# A nanobody against a bacterial anti-sigma factor antagonist

The target is a bacterial anti-sigma factor antagonist: MLFASLVQKVMNPNPMKVHVDKDTVVVTGVTELVAANSFAFRDQVRATMSDSQRHIEIDLSGIHFIDSSGLGALIGLHKTTRGRNGLVRLLNPTPQVEQILQLTRTSRLFEVVKRAATSLPPA

The starting nanobody, numbered sequentially along its chain: QVQLQESGGGLVQAGGSLRLTCALSERIFRDYDVGWFRQPPGKEREFVASLGVRTGRPHYTDSVKGRFTISRDNAENTLYLQMNSLKTEDTAVYYCAAGVDGLFYNEDFILYWGQGTQVTVSS

Folding the sequences together gives this model.
């Protein structure tokens, strides 16, 4: 138990996946966007963009909080897509994240989308 | 689209004064902190001064306190930077900017930039 707990803590990385779908870089599996990972998050997304990509799509459904560093990373990606005549699409932000975007008056920088991914019905 | 336009830069002797002007849209004055950054030759762009959108309070970097005054004219949608007692180290390109409420000091949170105006202070 204690050894397995320590190993889980050390081996609990953010399992972000980044892939290309035509002109869009698609990001899934993000569980946090805070000071500890926001710089690496932005850099990994930008490194995945070739000249063929101008849009970024980020699944925010697993994120319950962002800090100022996380917001800064999203704004930085917005600036990148603006220079390529594209946009950042934020999928399914949680209410907490949506409130932060509204309070900072940054929601208009992004395309906020609520998609019904095939939802599992309640058991 | 042009949302911020600076003017008033030029050449001035040390000890002299200049007033920079920035024309902004009403929407920018309503929604965002506004202020000035500068880029000295061969250095990174740095914060100079800002006005809080909700508070109206000015903030200054330490090196300009007591010499520079930021102000606004809401009827004319105009931002000013009065620069007195100029020093050669004030030589830079000055940028008018608008950014997220309370985060203007951090360039990552600047959403709109002017084109820049050159200020040169000769000894």
């Amino acid at each position: 138990m204690l050894f397995a707990s320590l190993v889980q803590k050390v081996m609990n990385p953010n399992p972000m996946k980044v892939h290309v779908d035509k002109d869009t870089v698609v990001v899934t599996g993000v569980t946090e966007l805070v000071a500890a990972n926001s710089f690496a998050f932005r850099d990994q997304v930008r490194a995945t963009m070739s000249d063929s990509q101008r849009h970024i799509e980020i699944d925010l459904s697993g994120i319950h909080f962002i800090d100022s560093s996380g917001l800064g990373a999203l704004i930085g990606l917005h600036k990148t897509t603006r220079g390529r005549n594209g946009l950042v699409r934020l999928l399914n932000p949680t209410p907490q994240v949506e409130q932060i975007l509204q309070l900072t008056r940054t929601s208009r920088l992004f395309e906020v989308v609520k998609r019904a991914a095939t939802s599992l019905p309640p058991a | 689209q042009v949302q911020l336009q600076e003017s008033g830069g030029g050449l001035v002797q040390a000890g002299g004064s200049l007033r920079l002007t920035c024309a902004l849209s009403e929407r920018i004055f309503r929604d965002y902190d506004v202020g000035w950054f500068r880029q000295p030759p061969g250095k990174e762009r740095e914060f100079v001064a800002s006005l809080g959108v909700r508070t109206g309070r000015p903030h200054y970097t330490d090196s300009v306190k007591g010499r520079f005054t930021i102000s606004r004219d809401n009827a004319e949608n105009t931002l000013y930077l009065q620069m007195n007692s100029l020093k050669t180290e004030d030589t830079a390109v000055y940028y008018c900017a608008a950014g997220v409420d309370g985060l203007f000091y951090n360039e990552d949170f600047i959403l709109y930039w002017g084109q820049g105006t050159q200020v040169t202070v000769s000894s």

Every structure and effect described here is a computed prediction, and no binding was measured.

## CDR3 and the target's helices

The first variant makes L103F in the binder's CDR3, where the leucine has no consistent contact with the target. The change is predicted to be beneficial and becomes the running best. Phe103 rests against target Ser68, probably because the larger ring reaches a surface that leucine does not.

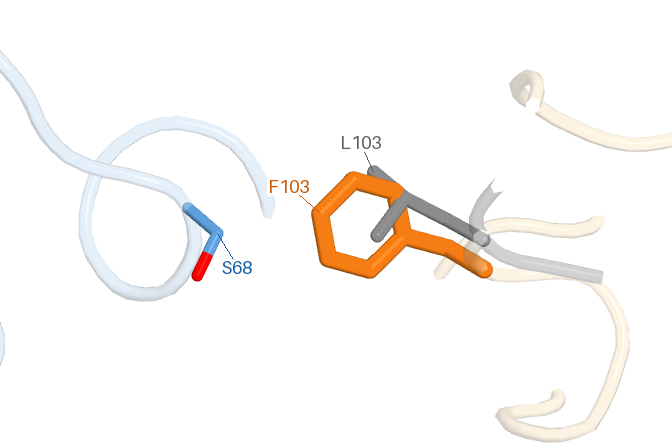
L103F beside target Ser68, with the old side chain in gray, the new one in orange and target residues in blue. The close-ups each come from a single predicted structure, whose polar contacts are dashed; only those that persist from model to model count as bonds in the text.

Next, F103R replaces that ring, while Y112L replaces a CDR3 tyrosine with no stable contact. The calculation strongly disfavors the pair, and the binder can no longer be placed reliably. Arginine may suit this positively charged face poorly, but either substitution could be responsible.

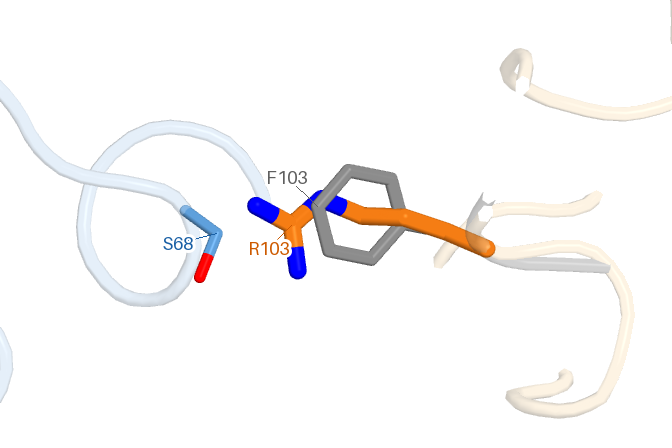
F103R near target Ser68, with the variant superimposed on the earlier pose.

L111P alters a CDR3 leucine lying against target Ile75. It is predicted to be very harmful, leaving no dependable binding mode. Proline shortens the hydrophobic side chain, constrains the backbone and removes its NH, any of which could upset this stretch of loop.

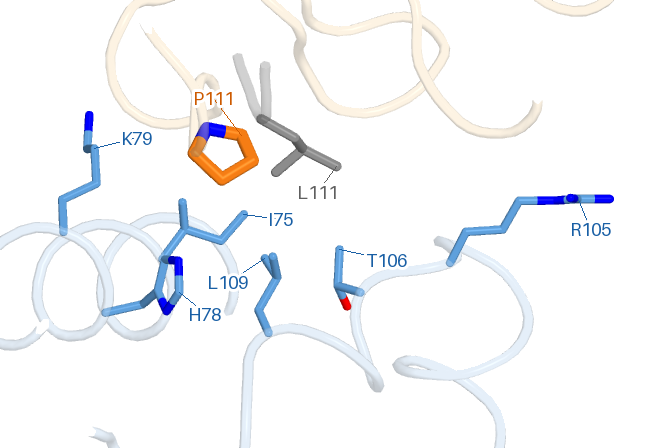
L111P among target Ile75, His78, Lys79 and Leu109.

R30D in CDR1 and D101E in CDR3 change two residues that have no regular target partner in the running best. The predicted effect is positive, and both are carried forward. Each new side chain grazes target Arg105, and binder Asp31 gains a salt bridge to target Arg108. A more acidic binder plausibly complements these arginines, though the credit cannot be divided.

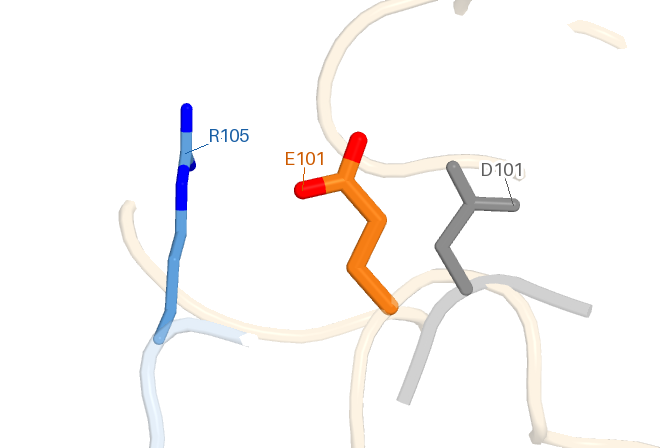
D101E next to target Arg105.

Binder Leu111 now lies against target Leu109 and makes a backbone hydrogen bond to target Arg82. Swapping it for its isomer, L111I, is predicted to be deleterious. Isoleucine keeps both interactions and also touches target Ile75, so the contacts do not explain the loss. Branching next to the backbone may fit the loop less comfortably.

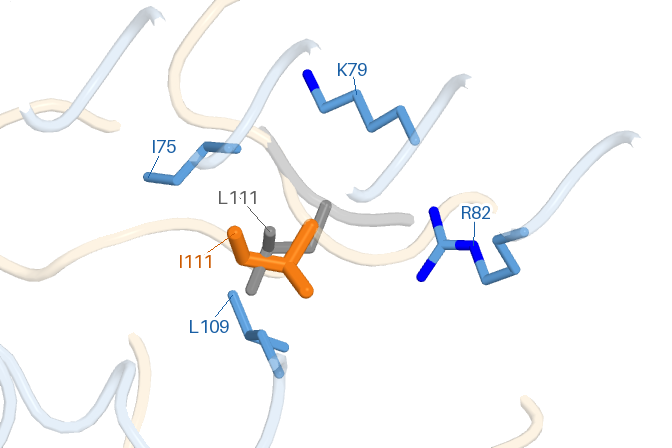
L111I with target Ile75, Lys79, Arg82 and Leu109.

R54K changes a CDR2 arginine with no sustained contact, and Y112L replaces a tyrosine that now brushes target Arg82. Together they are predicted to be very harmful, and the binder's position becomes uncertain. Y112L has now appeared in two such variants, which casts suspicion on it without isolating it.

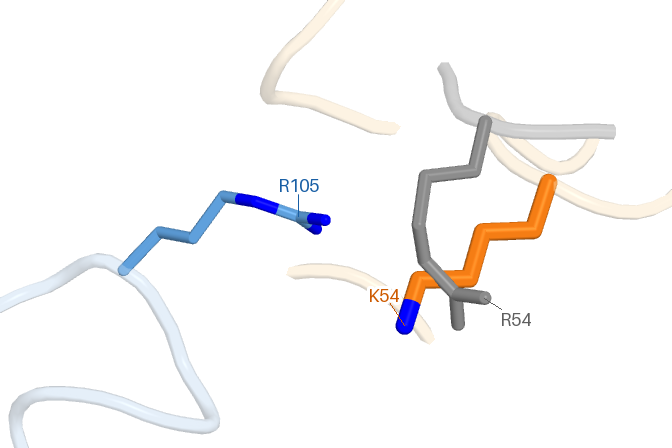
R54K near target Arg105.

Asp108 in CDR3 forms a backbone hydrogen bond to target Lys79. D108M is predicted to be neutral and is not kept. Methionine preserves the bond, which needs no particular side chain, and adds packing on target Gly72. Binder Glu107 loses its own backbone bond to Lys79, while binder Arg27 no longer sits close to the like-charged target Arg108. The gains and losses may cancel.

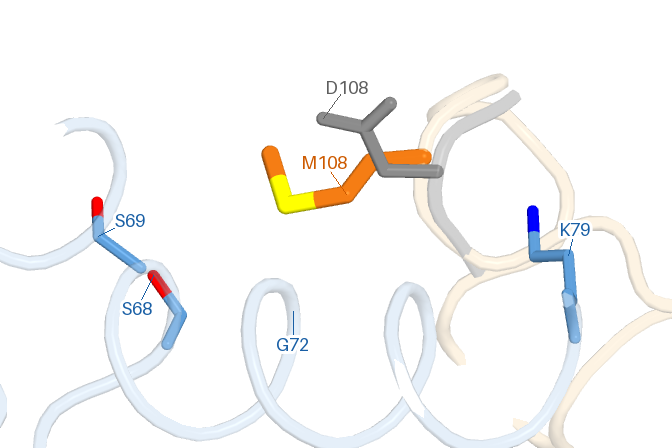
D108M with target Ser68, Ser69, Gly72 and Lys79.

E107D and I110A shorten two more CDR3 residues that bond to target Lys79 through the backbone. The predicted effect is strongly negative, with no trustworthy placement of the binder. These side chains may support the loop conformation that presents the backbone to the lysine.

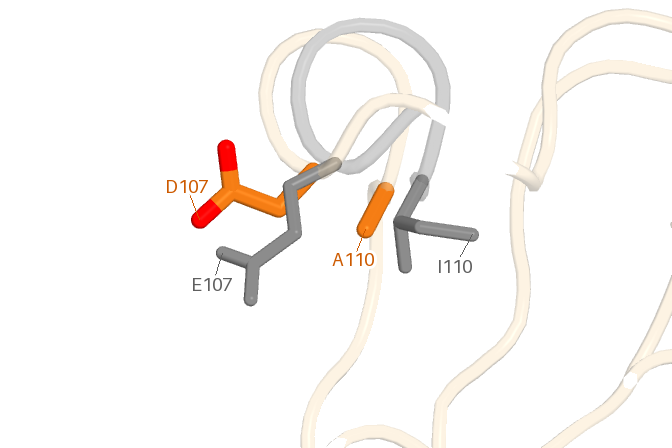
I110A and E107D, with no target residue near enough to be drawn.

## Around the target's Arg105 and Arg108

V53W enlarges a CDR2 valine that has no steady partner, and E101D shortens the glutamate grazing target Arg105. The combination is predicted to be harmless but no improvement, so the running best stands. Trp53 lies against Arg105, Asp101 loses touch with it, and binder Arg27 is no longer near target Arg108. The new packing may simply offset the lost reach of the acid.

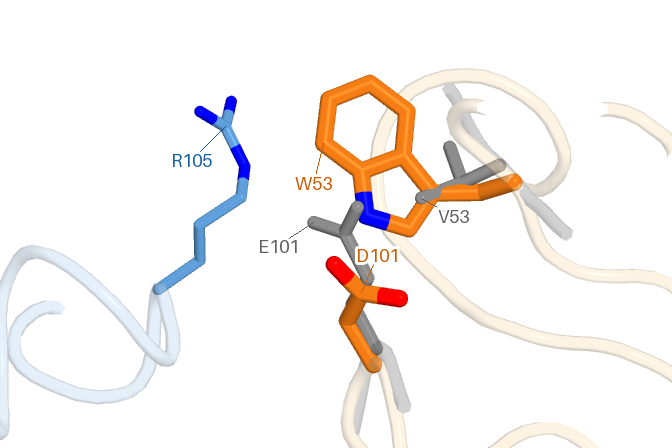
V53W and E101D around target Arg105.

D31P removes the CDR1 aspartate that forms a salt bridge with target Arg108, alongside D108M at the binder position bonded to target Lys79. The calculation neither favors nor disfavors the pair, and it is set aside. Pro31 packs against target Arg105 and Arg108, while Met108 reproduces the contact changes it made alone. The salt bridge therefore looks replaceable, perhaps because arginine also offers an aliphatic stem to pack against.

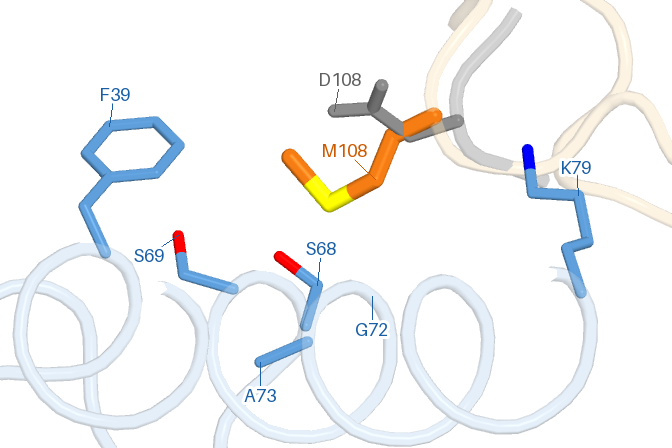
D108M with target Phe39, Ser68, Gly72, Ala73 and Lys79.

## CDR3 beside the target's Leu109

Binder Val100 sits against target Thr104 and Thr106, while binder Leu111 contacts target Leu109 and Arg82. Enlarging both, with V100I and L111F, is predicted to be highly deleterious. No convincing complex emerges, and one or both sites may lack room for the extra bulk.

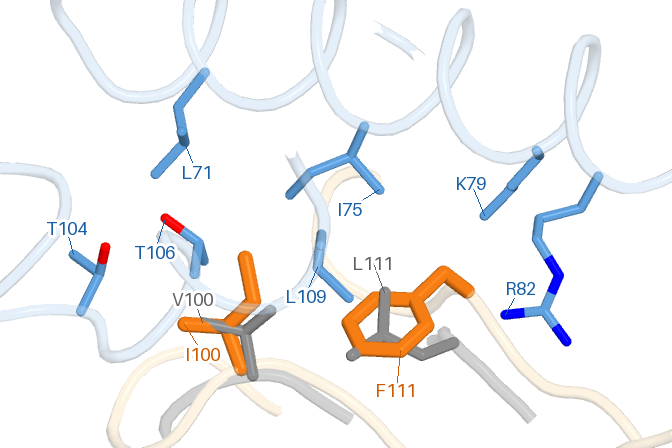
L111F and V100I amid target Leu71, Ile75, Thr104, Thr106 and Leu109.

D108K reverses the charge of a binder residue bonded to target Lys79, and L111N puts an amide in place of the leucine on target Leu109. This variant is strongly disfavored by the calculation, which finds no reliable pose. Lysine could be repelled by the basic surface, and asparagine is a poor partner for a hydrophobic patch.

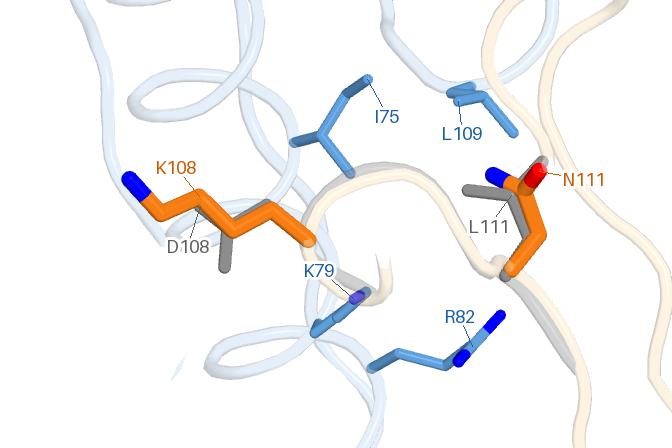
L111N and D108K, overlaid on the earlier pose, with target Ile75, Lys79, Arg82 and Leu109.

## CDR1 and the target's Arg108

Tyr32 in CDR1 makes a hydrogen bond to target Arg108. Removing its hydroxyl with Y32F is predicted to be neutral, and the tyrosine stays. Phe32 only skims target Arg105, and binder Phe109 loses its packing on target Ile75. The hydrogen bond apparently contributes little.

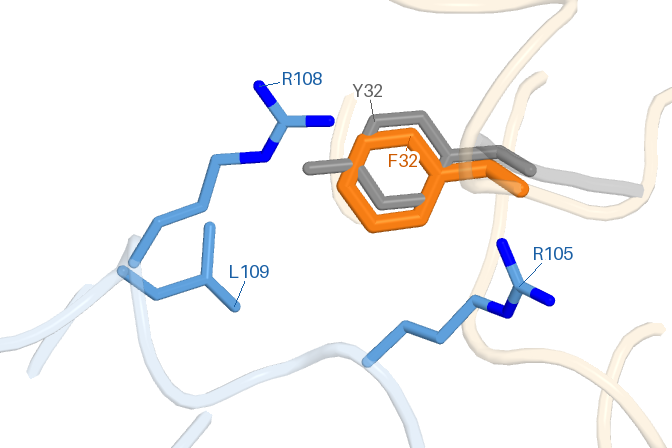
Y32F near target Arg105, Arg108 and Leu109.

R27K changes the CDR1 arginine close to target Arg108, while L111N again replaces the leucine contacting target Leu109 and Arg82. The predicted effect is severely negative, and the binder has no well-defined position. Since R27K conserves charge and every replacement of Leu111 has accompanied a loss, the asparagine is the likelier cause.

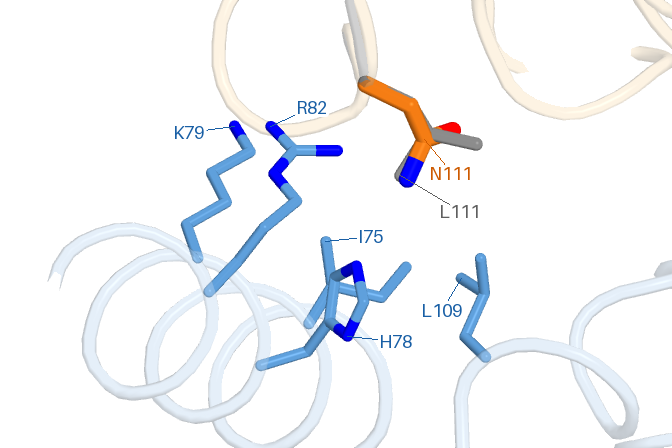
L111N, superimposed on the earlier pose, with target Ile75, His78, Lys79, Arg82 and Leu109.

F29L and Y32L trim two CDR1 aromatics, the first without a stable contact and the second bonded to target Arg108. The pair is predicted to be helpful and gives a new running best. Neither leucine touches the target consistently. Elsewhere, binder Phe103 gains packing on target Thr104, binder Arg27 is no longer close to target Arg108, and binder Glu107 loses its bond to target Lys79. The benefit seems indirect, perhaps because a slimmer CDR1 lets the binder settle differently.

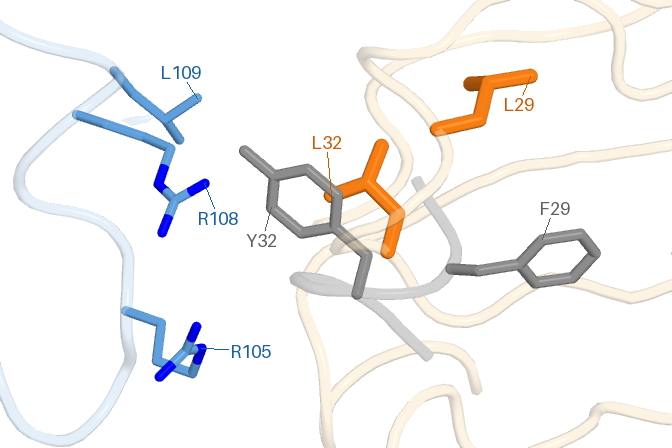
Y32L and F29L near target Arg105, Arg108 and Leu109.

## CDR2 and the flanks of the interface

Binder Arg54 now packs against target Arg105, bringing like charges together. R54Y is predicted to make no appreciable difference and is not adopted. Tyrosine keeps the packing without the charge, which suggests that this repulsion costs little.

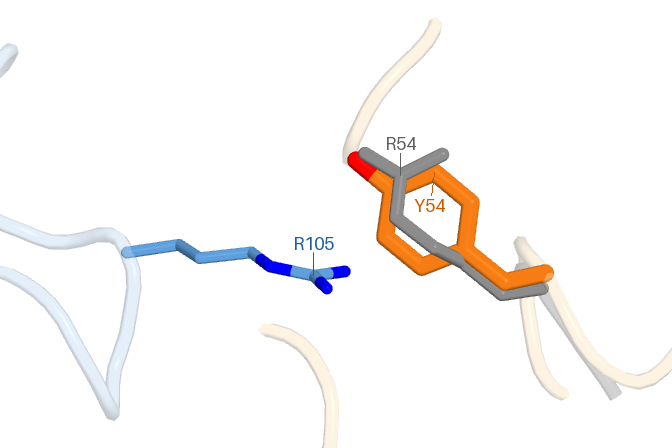
R54Y beside target Arg105.

L32Y restores tyrosine where the binder's leucine has no regular contact, and I110A shortens the isoleucine whose backbone bonds to target Lys79. The variant is predicted to be very harmful. Tyr32 lightly touches target Arg108 and Leu109, and Ala110 retains the bond, so the contacts do not account for so large a loss. I110A is common to two strongly disfavored variants, hinting at a structural role for isoleucine, though undoing Y32L may also contribute.

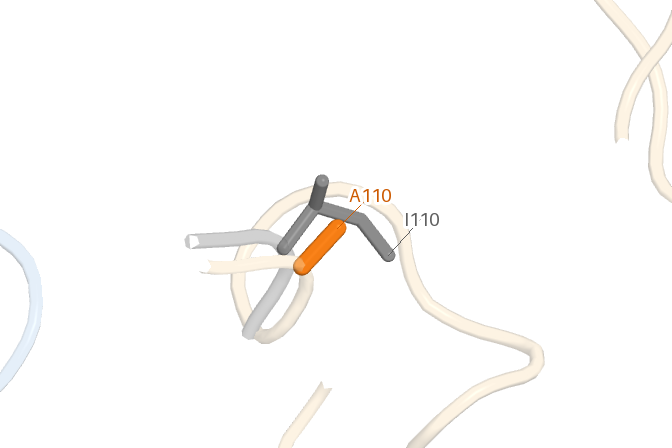
I110A, with no target residue close enough to show.

P58T replaces a CDR2 proline with no steady contact, and Y112D replaces the tyrosine now lying against target Arg82. The calculation favors the pair, and both are kept. Asp112 forms a salt bridge with Arg82, binder Gln1 packs on the same arginine, and binder Asp31 gains packing on target Arg105. Thr58 still has no consistent partner. The ion pair is the more obvious explanation, and one that leucine at 112 could not offer, but neither substitution is tested alone.

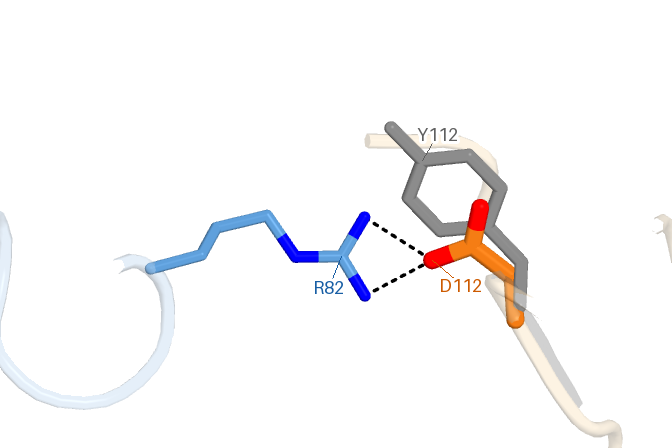
Y112D next to target Arg82.

## What this target wants from a binder

The overall best design carries F29L, R30D, Y32L, P58T, D101E, L103F and Y112D. It is predicted to be far better than the starting nanobody, with a confidently modelled interface.

Its sequence is: QVQLQESGGGLVQAGGSLRLTCALSERILDDLDVGWFRQPPGKEREFVASLGVRTGRTHYTDSVKGRFTISRDNAENTLYLQMNSLKTEDTAVYYCAAGVEGFFYNEDFILDWGQGTQVTVSS

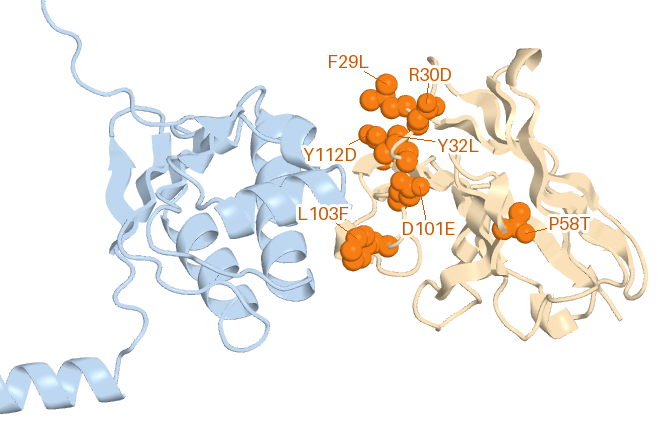
The final complex, with the target in pale blue, the binder in pale orange and side chains that differ from the start as orange spheres.

The predictions favor a hydrophobic CDR3 laid against the target's helices. Binder Phe109 covers target Leu71, Gly72 and Ile75, and binder Leu111 meets target Leu109. Binder Val100 and Phe103 rest on target Thr106 and Thr104, respectively. The clearest preferences, each shown by single substitutions, are phenylalanine over leucine at 103 and leucine over isoleucine or proline at 111. Backbone hydrogen bonds run from binder residues 107, 108 and 110 to target Lys79, and from 111 to target Arg82, so the loop's shape probably matters as much as its side chains.

Around this core, the predictions favor acids facing the target's arginines. Binder Asp31 pairs with target Arg108, binder Glu101 with target Arg105, binder Asp108 with target Arg42, and binder Asp112 with target Arg82. Not every acid appears essential, since positions 31, 101 and 108 all change in neutral variants. In CDR1, leucines at 29 and 32 are favored together over the aromatics, with Leu29 finally packing on target Arg108.

The main thing to avoid is replacing binder Leu111. Alanine at 110, leucine at 112, extra bulk at 100 and new positive charges in CDR3 also look risky, though each occurs only alongside another substitution.